Fitting a minibinder to a CYTH domain-containing protein

The chemical problem at this site was to cover hydrophobic side chains while accommodating the acids, bases and exposed backbone around them. The target was a CYTH domain-containing protein from unclassified Gemmatimonadota, and the binder had 64 residues in three helices. All structures and binding effects here were computed, not measured.

Target sequence: MKSPSQESADELELKARVDDPAALETAIVEAGGELMFRGEMIDRRYDRKGKLERHDQVLRLRVFRPDTGAAPFGVLGWKGPVSVRDGYKHREEHETQVAQPEAARIILERLGYEVVLRIDRKIAEYRVAGAMVRIEWYPAMDVLVEIEGEPEAIEGAVRATGLSRDRFLPVALPHFVRAYEERTGQTARLAL

Starting binder: MSDDNPNDSPELKEALRRLRRVLEEKGKSESLIRWFILSGRAFAREMGSDPEEAIEEFLRENRF

In the starting model, the binder's second helix ran from the target's Leu12, Leu14 and Ile154 past Asp166 to His175, while its C-terminal end lay near target Tyr88 and Lys89. Each mutant was made from, and compared with, the best design so far, the incumbent.

1. On this prediction, Ser31Thr + Arg45Gln + Asn62Glu + Arg63Lys would make binding much weaker. Binder Arg45 had formed a salt bridge with target Asp166, and Arg63 had rested against target His90. Neutral glutamine cannot keep that charge pair, a plausible cost, but the mutant had no reliable pose and no mutation was isolated.

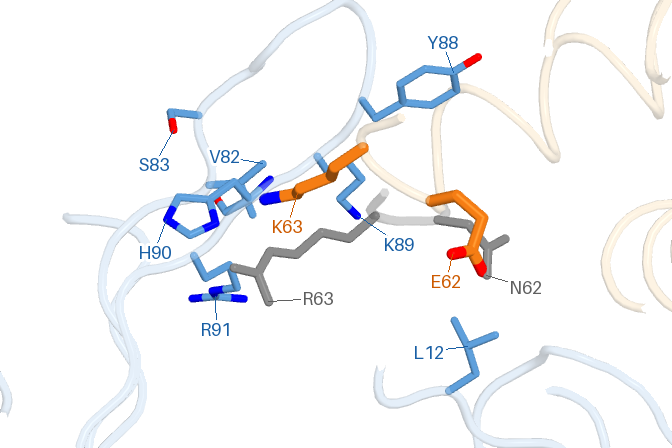
Arg63Lys + Asn62Glu laid onto the earlier pose near target Tyr88, Lys89 and His90, with old side chains gray, new ones orange and target residues blue. Each close-up shows one of several predicted models, with close polar atoms joined by dashes; the discussion ignores those that don't recur across predictions.

2. Versus the incumbent, Trp35Phe was probably the stronger binder, and it was carried forward. Both rings, on helix 2, packed against target Leu12, Leu14 and Ile154, but phenylalanine traded Pro170 for Pro151. The smaller ring may have fitted this hydrophobic patch better, outweighing contacts lost by binder Phe43 and Leu59.

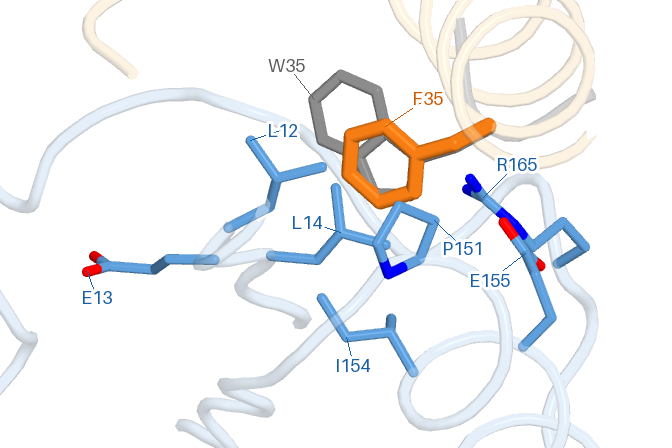
Trp35Phe among target Leu12, Leu14, Pro151 and Ile154.

3. With Arg45Lys + Arg63Gly + Phe64Met, predicted binding was far better, making this the incumbent. Lys45 kept the salt bridge to target Asp166, and Met64 packed against target Tyr88, which phenylalanine had only grazed. Binder Arg41 gained a bridge to Asp166, and Asn62 a backbone-to-backbone hydrogen bond with target Lys89, although Glu61 lost its bridge to that lysine. Glycine's flexibility may have let the tail settle, but the credit belonged to the set.

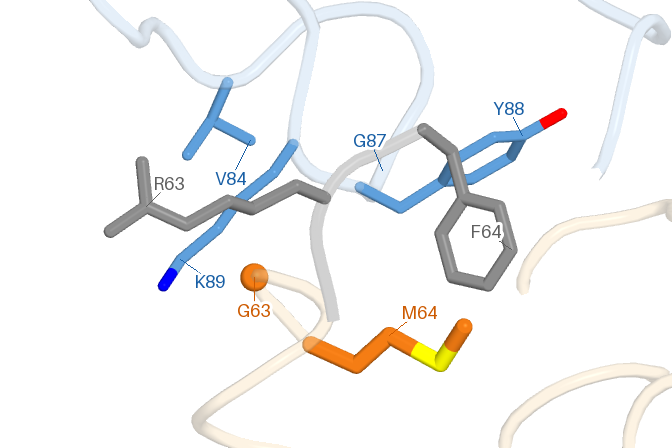
Arg63Gly + Phe64Met near target Val84, Gly87, Tyr88 and Lys89, with the old binder laid onto the new pose.

4. Asp3Glu + Arg41Val + Phe43Leu + Arg60Gln was predicted to weaken binding greatly. On helix 2, Val41 gave up the salt bridge to target Asp166, and Leu43 touched target Pro170 where phenylalanine had touched Val171. Binder positions 3 and 60 had made little or no contact, so the helix 2 changes seemed the likelier causes.

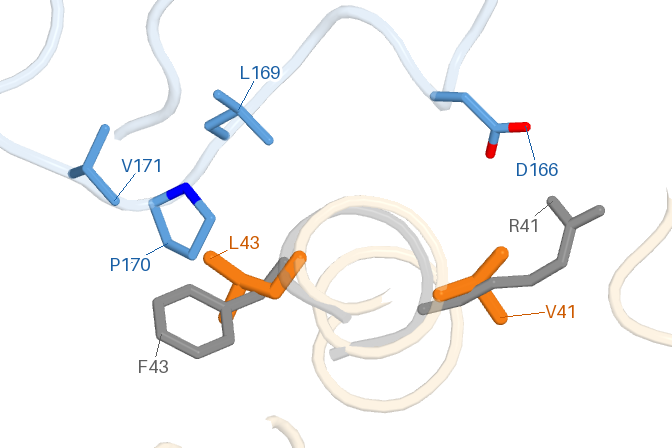
Phe43Leu + Arg41Val beside target Asp166, Pro170 and Val171.

5. Against the incumbent, Glu46Arg was modelled as a far weaker binder. The helix 2 glutamate had packed against target Leu169 and His175 and hydrogen-bonded to the histidine. Arginine, longer and oppositely charged, presumably could not fill that role, and no dependable pose emerged.

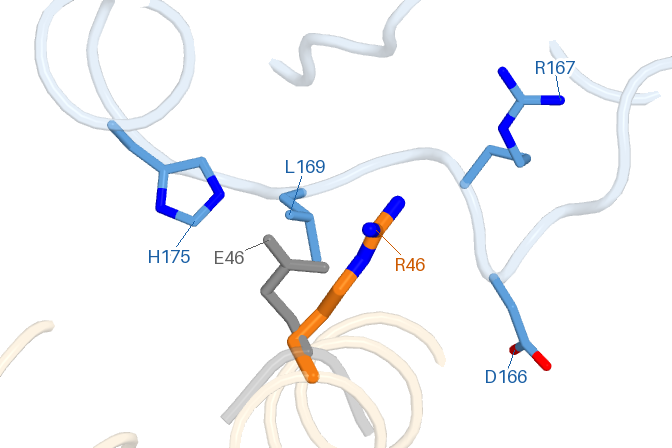
Glu46Arg with target Leu169 and His175.

6. After Leu38Ile, binding was expected to be much poorer. Both isomers packed against target Arg165, but binder Phe35 lost its backbone hydrogen bond to that residue, and binder Lys28 and Ser31 lost contacts too. Isoleucine branches closer to the backbone, which may have disturbed the seating of helix 2.

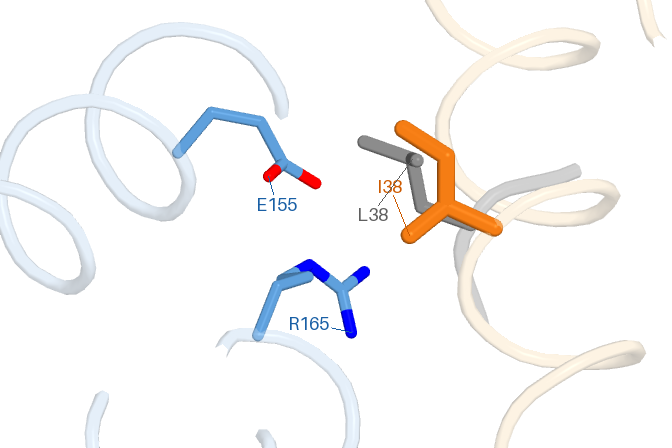
Leu38Ile next to target Glu155 and Arg165.

7. By this calculation, Ser31Phe + Leu32Met + Glu46Leu + Glu61Gln would make binding far weaker. The binder adopted a different pose: positions 31 and 32 left target Glu152 and Pro151 for a surface around Glu40, and position 46 left Leu169 and His175 for Thr184 and Gln186. The added hydrophobic surface apparently did not compensate for the original contacts.

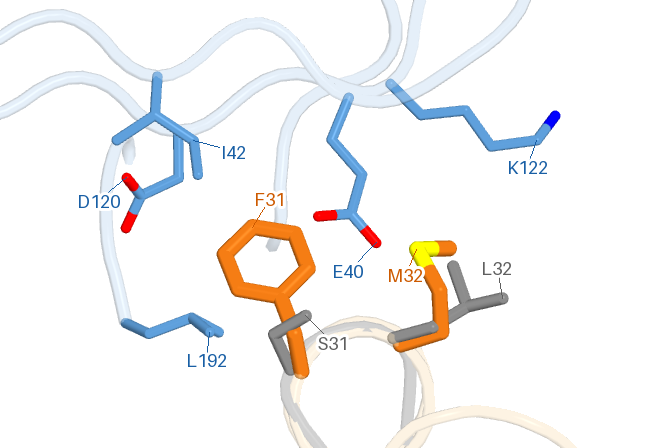
Ser31Phe + Leu32Met near target Glu40, Ile42 and Lys122, with the old binder laid onto the new pose.

8. Phe35Met was computed to be a much weaker binder than the incumbent. The ring had covered target Leu12, Leu14 and Ile154, and without it the binder could not be placed with confidence. Methionine is also hydrophobic, which suggested that this patch needed the ring's shape and rigidity as well.

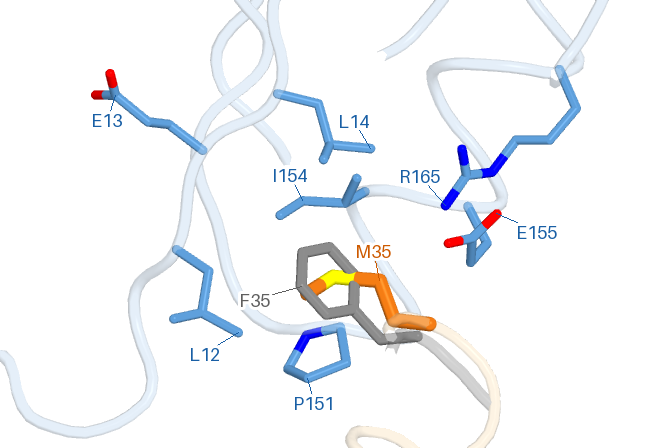
Phe35Met with target Leu12, Leu14 and Ile154.

9. With Asp3Gln + Lys26Thr + Glu61Asp + Asn62Gln, binding was expected to improve, and this became the incumbent. Asp61 and Gln62 on helix 3 kept their predecessors' hydrogen bonds to target Lys89, which used their backbone atoms. Thr26 dropped lysine's contact with target Gly87, Gln3 made no steady contact, and binder Phe36 gained packing against target Tyr88. That packing may have helped, but the contacts did not single out a mutation.

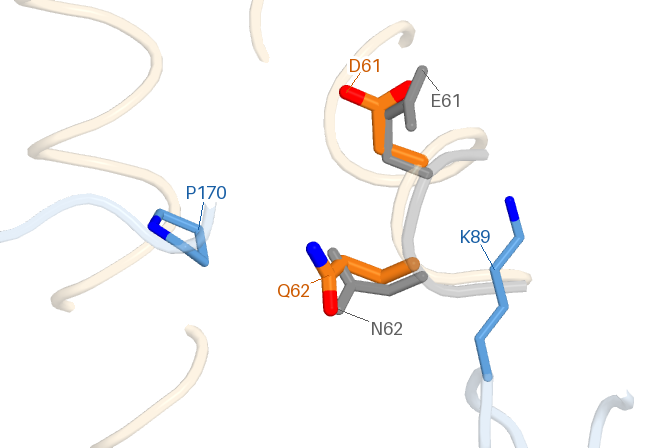
Asn62Gln + Glu61Asp beside target Lys89 and Pro170.

10. On this prediction, Arg34Gln + Phe35Ala + Glu46Lys + Gln62Ser would weaken binding sharply. No trustworthy pose was found. Alanine removed the ring from the target's hydrophobic patch, and lysine reversed the charge facing target His175, echoing the single mutants at both positions.

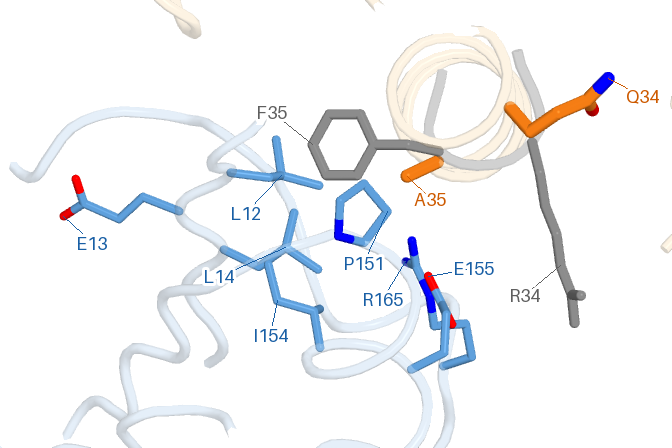
Phe35Ala + Arg34Gln with target Leu12, Leu14, Ile154 and Arg165.

11. Versus the incumbent, Lys28Glu + Phe36Ile + Arg41Glu + Arg60Val was predicted to be far weaker. Binder loop residue 28 lost its hydrogen bond to the backbone of target Asp86, and neither it nor residue 36 still packed against target Tyr88. Glu41 also put a negative charge beside target Asp166, probably turning attraction into repulsion.

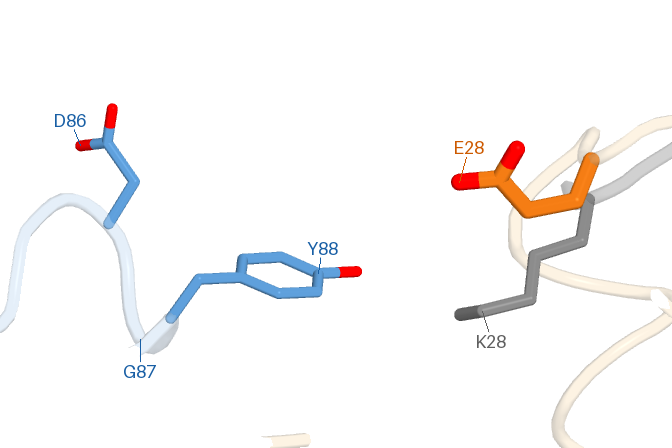
Lys28Glu near target Asp86, Gly87 and Tyr88.

12. With Phe36Arg + Leu38Ile + Arg41Ala, modelled binding was much poorer. Arg36 only brushed target Tyr88, where the ring had packed, and Ala41 could not bridge to target Asp166. Binder Phe35 lost its backbone hydrogen bond to target Arg165, as with Leu38Ile alone, and its new contacts with Pro151 and Glu155 apparently fell short of compensating.

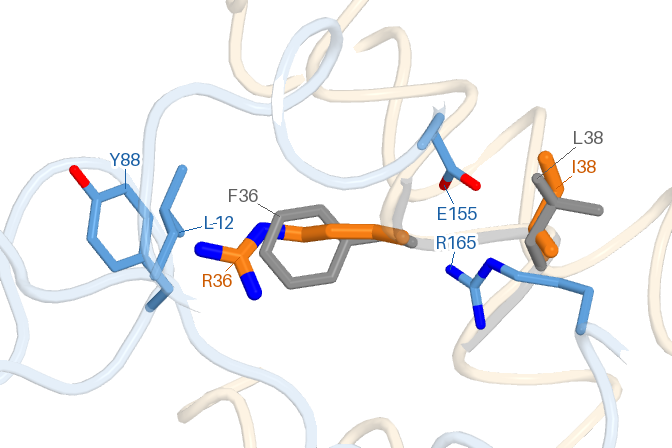
Leu38Ile + Phe36Arg among target Leu12, Tyr88, Glu155 and Arg165.

13. Phe35Arg + Leu38Val + Arg41Lys + Asp61Glu was predicted to make binding far weaker. The swaps at 41 and 61 preserved charge, but Arg35 brought a charge to the position facing the target's leucines, and Val38 shortened the side chain that had met target Arg165. Those two were the natural suspects, though there was no reliable pose to inspect.

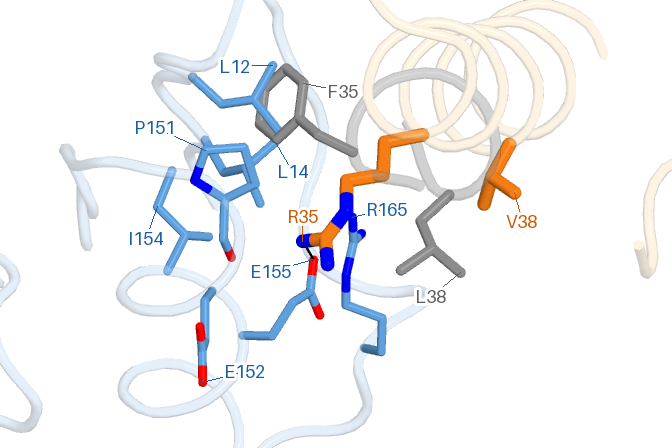
Phe35Arg + Leu38Val with target Leu12, Leu14, Ile154 and Arg165.

14. Next to the incumbent, Phe58Val was much the weaker binder in the model. Phenylalanine had reached from helix 3 to target Pro170, whereas valine made no steady contact. Binder Gln62 and Met64 also lost their respective contacts with target Lys89 and Tyr88, suggesting that the ring had helped position the whole C-terminal end.

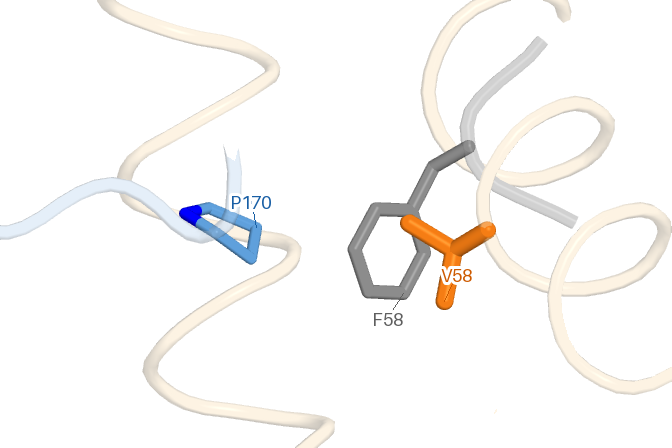
Phe58Val opposite target Pro170.

15. After Ser39Asp + Phe43Val + Glu46Val + Gly63Ile, binding was expected to be far poorer. Binder Ser39 had hydrogen-bonded to target Arg165, Phe43 had packed against Val171, and Glu46 had bonded to His175, while Gly63 only skimmed the target. Altering three helix 2 contacts together may have been too much, but the pose was too uncertain to tell.

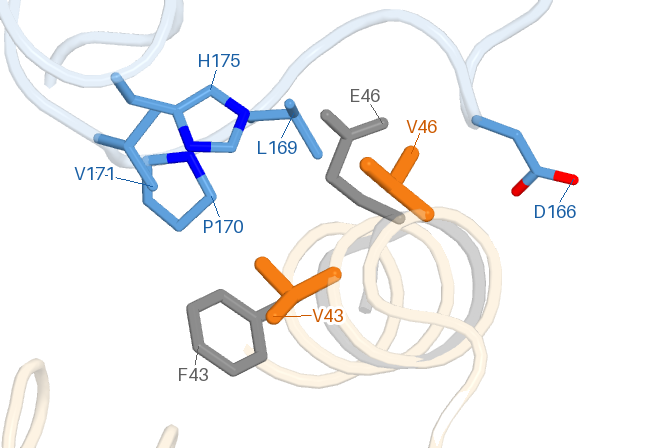
Glu46Val + Phe43Val laid onto the earlier pose near target Leu169, Val171 and His175.

16. On this prediction, Lys28Tyr would make binding weaker. Tyrosine kept the hydrogen bond to the target's Asp86 backbone and the packing against Tyr88, and added a bond to Gly87. Binder Asp61, however, lost its backbone bond to target Lys89. That loss, or removing a positive charge near Asp86, may have mattered, but the contacts gave no clear explanation.

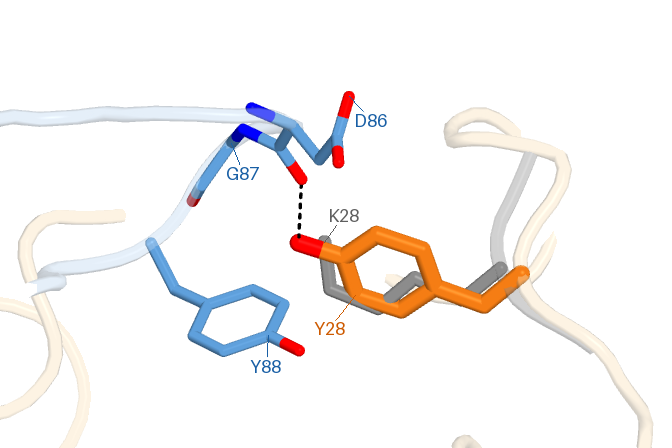
Lys28Tyr beside target Asp86, Gly87 and Tyr88.

The best design was mutant 9, which had a confidently modelled interface and was predicted to bind far better than the start. In all, it carried Asp3Gln + Lys26Thr + Trp35Phe + Arg45Lys + Glu61Asp + Asn62Gln + Arg63Gly + Phe64Met.

Final binder: MSQDNPNDSPELKEALRRLRRVLEETGKSESLIRFFILSGRAFAKEMGSDPEEAIEEFLRDQGM

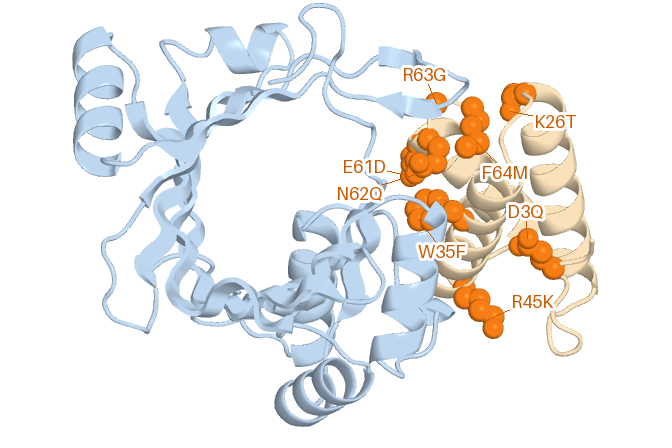
The final complex, with the target pale blue, the binder pale orange and side chains that differ from the start as orange spheres.

The predictions favored an interface carried by helix 2. At binder position 35, against target Leu12, Leu14 and Ile154, they preferred phenylalanine to tryptophan or methionine. They also favored leucine at 38 against target Arg165 and glutamate at 46 against His175. Positive charges at 41 and 45 beside target Asp166, serine at 39 and phenylalanines at 36 and 43 looked useful too, though only from combined mutations.

Elsewhere, they favored a large ring at binder position 58 over target Pro170 and lysine at 28 near Asp86. The best design also held target Lys89 through the backbone of residues 61 and 62, and Tyr88 through Met64. The changes to avoid, on these predictions, were losing the ring at 35 or 58, branching next to the backbone at 38, and placing an acid at 41 or a base at 46.